Nanobody substitutions against a Campylobacter tetratricopeptide repeat protein

Target sequence: MRKILAVSLLCAARAMFGASADEIYAAAQATKAKGDLAGALGGFEKACEASHADACRRAGLAYDYGMGATQDYAKAAKFYEKSCELSDANGCSNLADVYGAGRGVERSEQKSFELFNKSCEMGSSGGCYGLAGLYESGKGAEKSNEQAAKFYKKSCELGLDLGCEKAK

Starting nanobody (VHH) sequence: QVQLQESGGGLVQAGGSLRLSCAASGSIFYAYNEGWYRQAPGKQREFVAISIEGEIFYAGSVKGRFTISRDNAKNTVYLQMNSLEPEDTAVYYCNVDFVFGQYWGQGTQVTVSA

The site is a largely helical surface on a Campylobacter tetratricopeptide repeat protein. The nanobody's CDR2 and framework cover target Leu37, Tyr65 and Met67, next to target Lys32 and Arg57. CDR3 reaches target Tyr73, Phe116 and Leu134, while CDR1 extends toward target Leu162, Glu165 and Lys166. Numbering runs sequentially along each chain, not by an antibody scheme.

All structures and effects on binding here come from computation, not experiment. Each variant carries substitutions in the nanobody and is compared with the template, the best design up to that point.

Tyr30Met + Phe57Trp + Val99Tyr ranks about level with the starting design, which remains the template. In CDR2, Trp57 adds contact with target Leu37, and in CDR3, Tyr99 adds target Asp97. In CDR1, however, Met30 gives up the tyrosine's packing on target Lys166, so gains and losses may cancel.

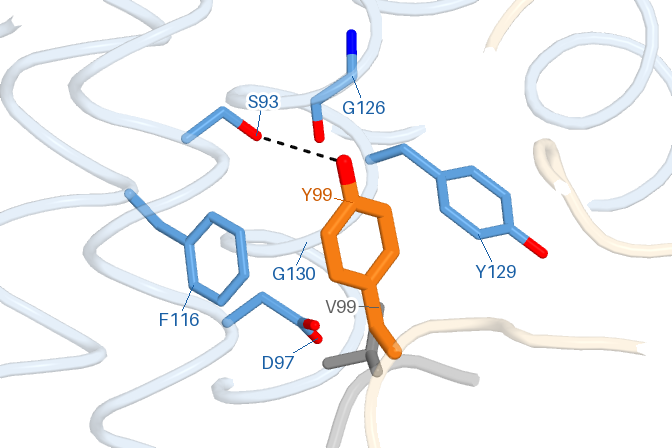
Val99Tyr beside target Asp97, Phe116 and Tyr129, with the old side chain gray, the new one orange and target residues blue. Each close-up shows one of several predicted models, with close polar atoms joined by dashes; the text follows the consensus of the predictions, so the two can differ.

Tyr32Ser in CDR1 ranks lower. The tyrosine only grazes target Asp97, yet with serine in its place, nanobody Phe29 loses its packing on target Leu162 and Glu165, and nanobody Phe100 leaves target Leu134. The ring may help hold the neighboring loops in position.

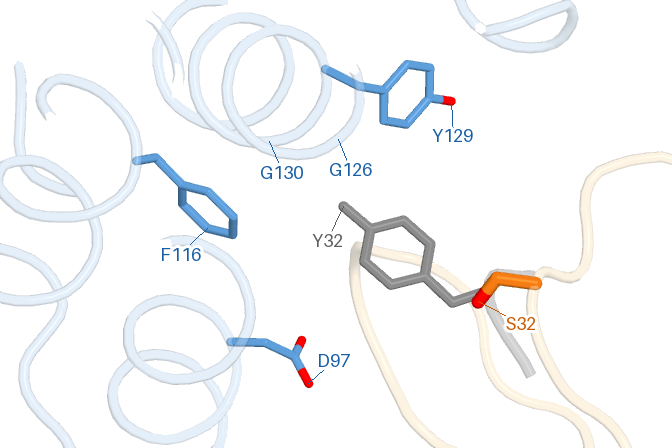
Tyr32Ser with target Asp97, Phe116 and Tyr129.

Gln102Arg in CDR3 is predicted to stabilize the complex and becomes the template. The glutamine hydrogen-bonds to target Tyr73. Arginine keeps that bond and adds a salt bridge to target Asp64, plus hydrogen bonds to that residue's backbone and to target Tyr65. Its reach and charge apparently outweigh repulsion from target Arg103 nearby.

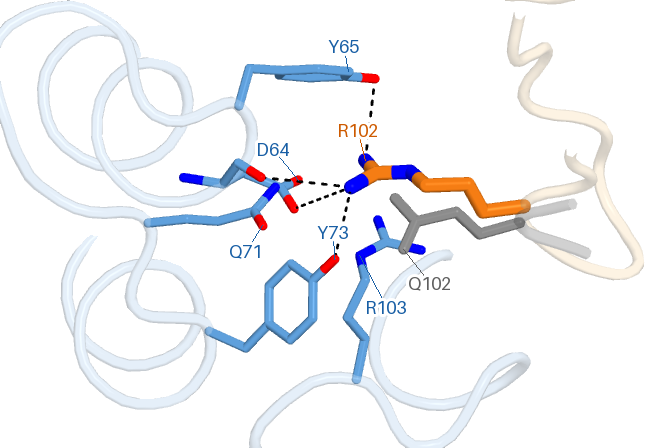
Gln102Arg with target Asp64, Tyr65, Tyr73 and Arg103.

Phe57Ile ranks higher and is carried forward. The phenylalanine lies against target Lys32 and Met67, whereas isoleucine sits against target Leu37 and Met67. A compact, branched side chain may suit this nonpolar pair well. Elsewhere, the backbone of nanobody Tyr30 gains a hydrogen bond to target Tyr129, which could also contribute.

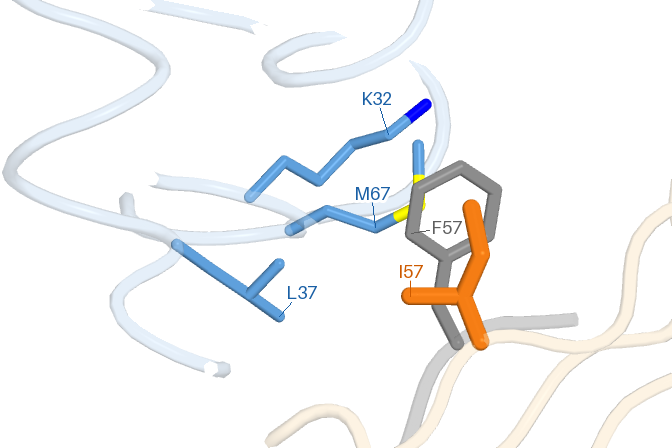
Phe57Ile with target Lys32, Leu37 and Met67.

Ile50Ala + Ile52Met + Glu55Lys, all in CDR2, is less likely to bind, by the model. Met52 keeps contact with target Tyr65 and adds Met67, but Ala50 no longer reaches that tyrosine. Lys55 forfeits the glutamate's salt bridges to target Lys32 and Arg58. Either loss could explain the drop.

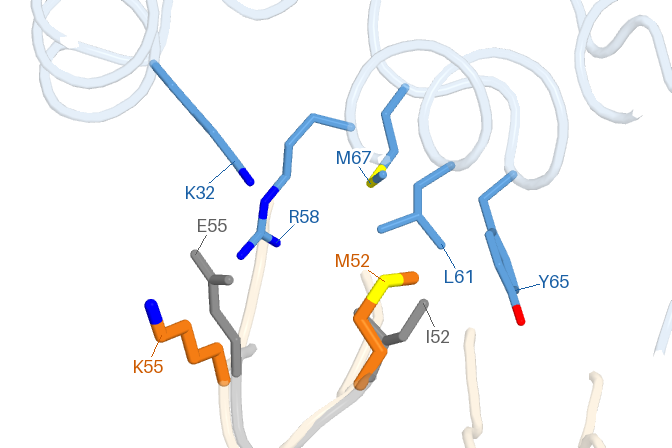
Ile52Met and Glu55Lys with target Lys32, Arg58, Tyr65 and Met67.

Asp97Tyr in CDR3 is predicted to destabilize the complex. The new ring still packs against target Tyr65 but lacks the aspartate's hydrogen bond to it. Contacts from nanobody Tyr30, Phe47 and Phe100 also disappear, suggesting that the extra bulk disturbs the surrounding fit.

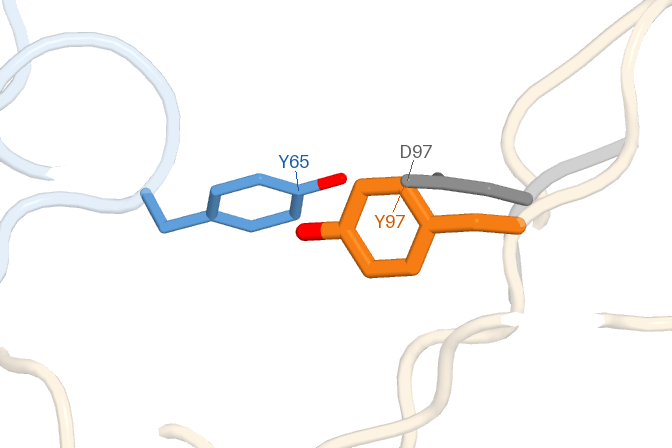
Asp97Tyr beside target Tyr65.

Ile52Leu + Asp97Ala + Val99Ile ranks higher, and all three substitutions enter the template. Leu52 extends the packing from target Tyr65 to Leu61 and Met67, and Ile99 trades target Tyr129 for Phe116. Ala97 makes no lasting contact, so the aspartate's hydrogen bond is dispensable in this combination. Nanobody Phe100 gains a backbone hydrogen bond to target Asp97 and packs against target Gly100 and Phe116. Better nonpolar packing is a plausible cause, though no single substitution can be credited.

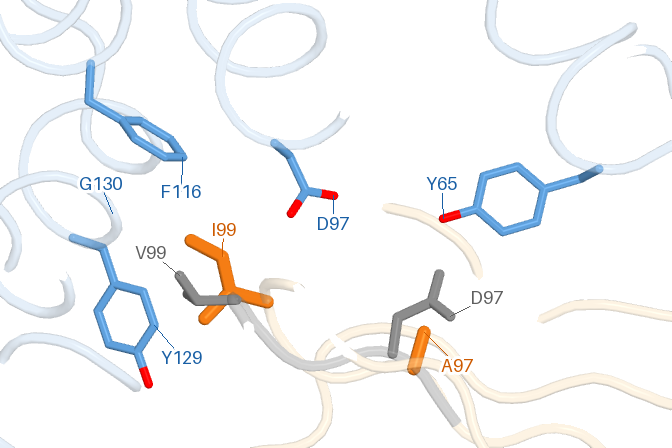
Val99Ile and Asp97Ala with target Tyr65, Asp97, Phe116 and Tyr129.

With Leu52Gly, the design ranks lower. Removing the side chain removes its contacts with target Leu61, Tyr65 and Met67, probably leaving a gap over this hydrophobic patch.

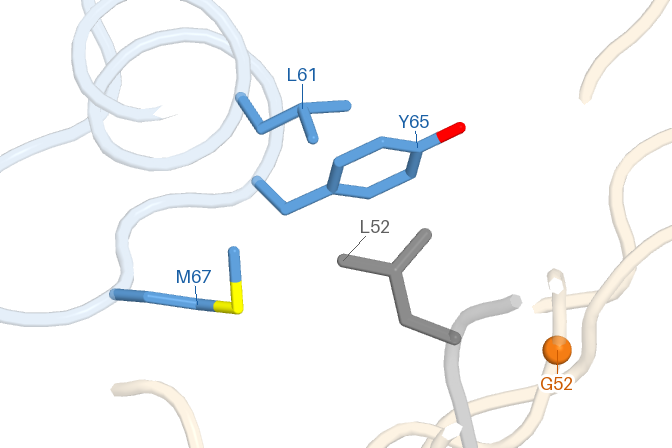
Leu52Gly with target Leu61, Tyr65 and Met67.

Tyr58His in CDR2 leaves the ranking essentially unchanged, and the template stays. Either ring merely brushes target Leu37, so the position seems to contribute little.

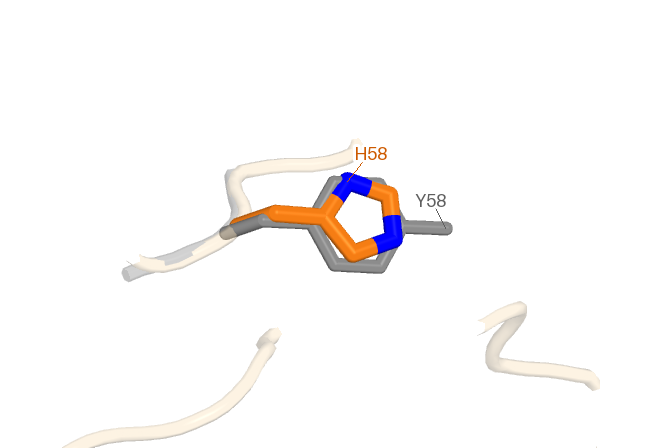
Tyr58His, with no target residue close enough to be drawn.

Phe29Asn + Ile99Val + Arg102Met is predicted to destabilize the complex. Val99 keeps the isoleucine's contacts, but Asn29 loses the ring's packing on target Glu165. Met102 still lies against target Tyr65 and Arg103, yet lacks the salt bridge to target Asp64 and the hydrogen bond to Tyr65. The missing charge is a likely cause, though it is not isolated here.

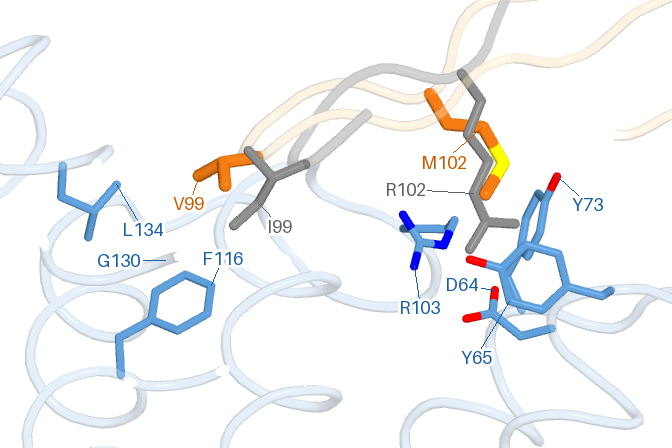
Arg102Met and Ile99Val with target Asp64, Tyr65, Arg103 and Phe116.

Arg102Asp is less likely to bind, by the model. The short, acidic side chain retains none of the arginine's contacts and carries the same charge as target Asp64. Nanobody Phe100 also loses its backbone hydrogen bond and its packing on target Phe116, so the effect appears to spread along CDR3.

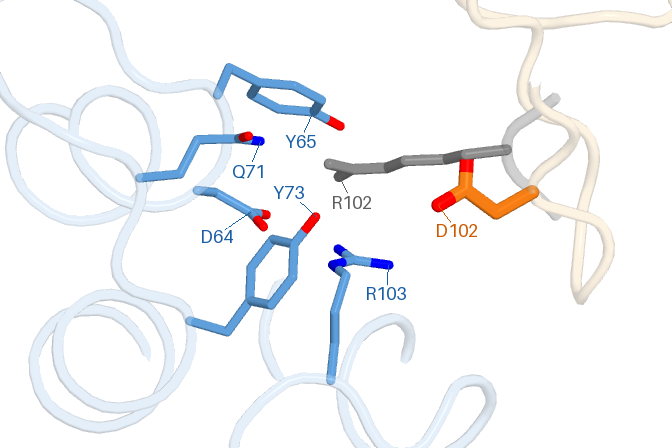
Arg102Asp with target Asp64, Tyr65 and Arg103.

Leu52Arg ranks far lower. The arginine still packs against target Leu61 and Tyr65, but it loses target Met67 and brings a positive charge close to target Arg57. Nanobody Glu53 loses its salt bridge to that same arginine. Repulsion and a charge on a nonpolar patch probably explain why this costs more than glycine does.

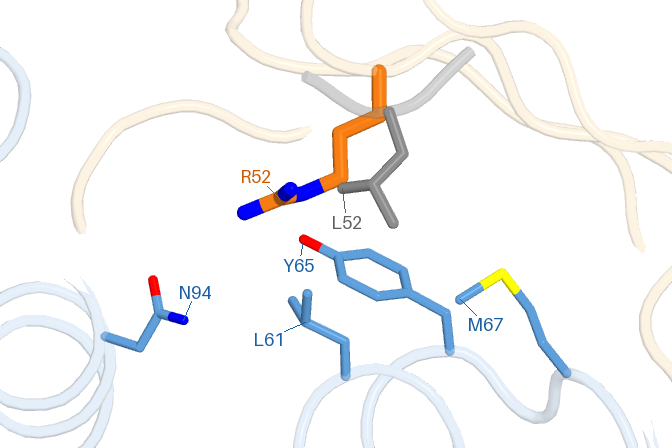
Leu52Arg with target Leu61, Tyr65 and Met67.

Ala59Ser in CDR2 makes no appreciable difference to the ranking and is not kept. Both small side chains sit at the fringe of target Leu37, and the hydroxyl finds no partner on the target.

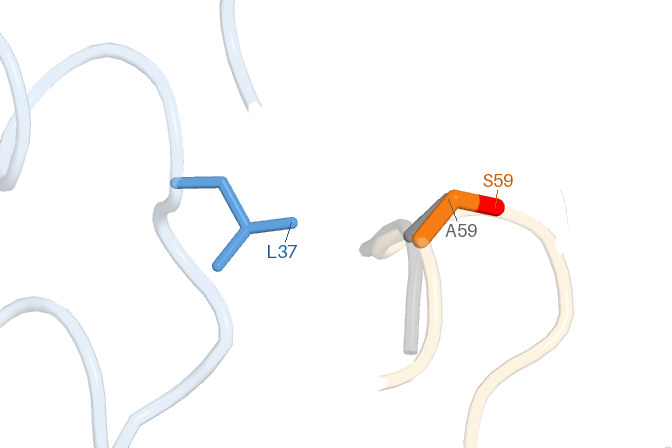
Ala59Ser near target Leu37.

The variant Tyr30Leu + Ile50Asn + Tyr58Lys ranks lower. Leu30 exchanges target Glu165 and Lys166 for Leu162, while Lys58 stays peripheral. Polar Asn50 drops the isoleucine's packing on target Tyr65, and nanobody Asn33 loses its hydrogen bond to that residue, although nanobody Tyr32 gains one. Both variants that replace Ile50 rank lower, which hints at its value, but each includes other substitutions.

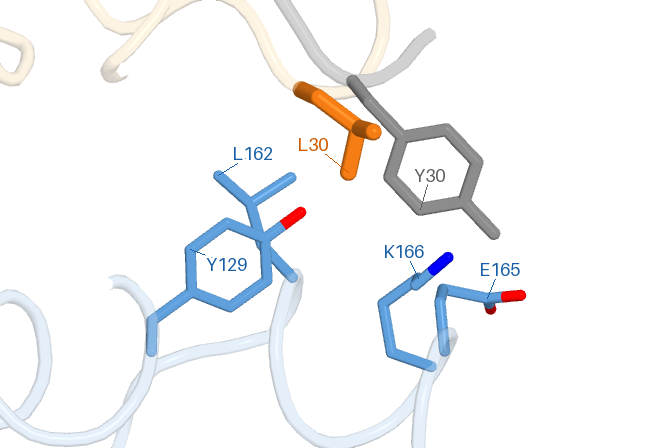
Tyr30Leu with target Leu162, Glu165 and Lys166.

By the model, Arg102Leu makes binding less likely. Leucine only skims target Tyr73, replacing neither the salt bridge to target Asp64 nor the contacts with target Tyr65. Hydrophobic bulk appears to be a poor substitute for a long, positively charged side chain here.

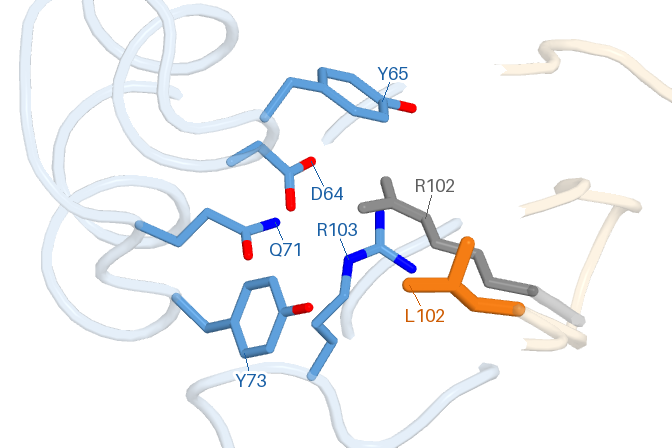
Arg102Leu with target Asp64, Tyr65 and Tyr73.

Ala31Ile + Glu53Tyr + Arg102Thr is predicted to destabilize the complex severely. Ile31, like the alanine, hardly meets target Leu162. Tyr53 gives up the salt bridge to target Arg57, Thr102 gives up the one to target Asp64, and the nanobody shifts on the target. Losing charged anchors in two loops at once may explain the size of the drop.

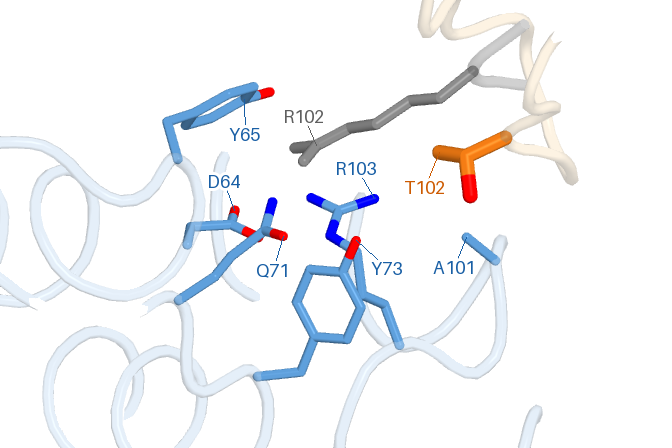
Arg102Thr with target Asp64, Tyr65 and Arg103.

Tyr58Phe + Ile99Leu + Phe100Tyr ranks about the same as the template and is not adopted. Phe58 remains marginal, and Leu99 still packs against target Phe116 and Gly130. Tyr100 preserves the phenylalanine's contacts and adds a hydrogen bond to target Ser112, with no evident net benefit.

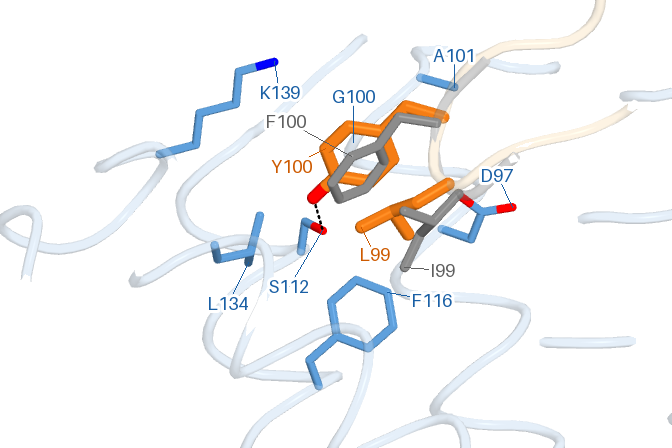
Phe100Tyr and Ile99Leu with target Asp97, Ser112, Phe116 and Leu134.

The best design overall is Ile52Leu + Phe57Ile + Asp97Ala + Val99Ile + Gln102Arg. It ranks far higher than the starting nanobody, and its interface is predicted with confidence.

Final nanobody sequence: QVQLQESGGGLVQAGGSLRLSCAASGSIFYAYNEGWYRQAPGKQREFVAISLEGEIIYAGSVKGRFTISRDNAKNTVYLQMNSLEPEDTAVYYCNVAFIFGRYWGQGTQVTVSA

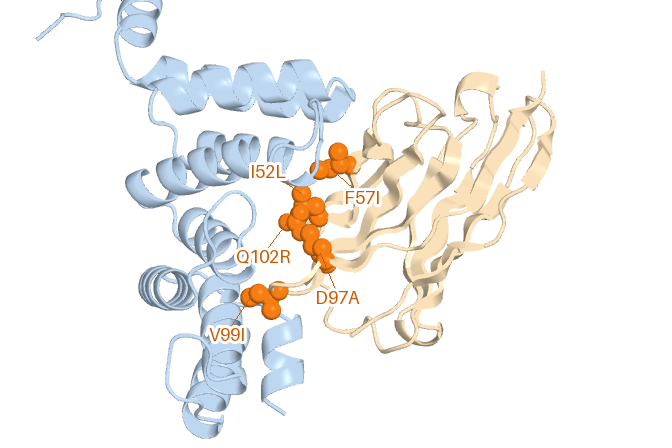
The final complex, with the target pale blue, the nanobody pale orange and side chains that differ from the start as orange spheres.

The predictions favor close nonpolar coverage of target Leu37, Leu61, Tyr65 and Met67, supplied by nanobody Phe47, Ile50, Leu52 and Ile57. Nanobody Asn33 and Tyr37 add hydrogen bonds to target Tyr65. Around target Phe116 and Leu134, an aliphatic residue at nanobody position 99 and an aromatic one at 100 fit well.

Charges should complement the target. The clearest preference is nanobody Arg102, paired with target Asp64, since every variant that replaces it ranks lower. Nanobody Glu53 and Glu55, facing target Arg57 and Lys32, also look worth keeping, although neither is tested alone. The predictions disfavor glycine and especially arginine at nanobody position 52, a bulky tyrosine at 97 where alanine is tolerated, and trimming Tyr32 to serine. Nanobody positions 58 and 59 tolerate modest changes but offer no predicted gain.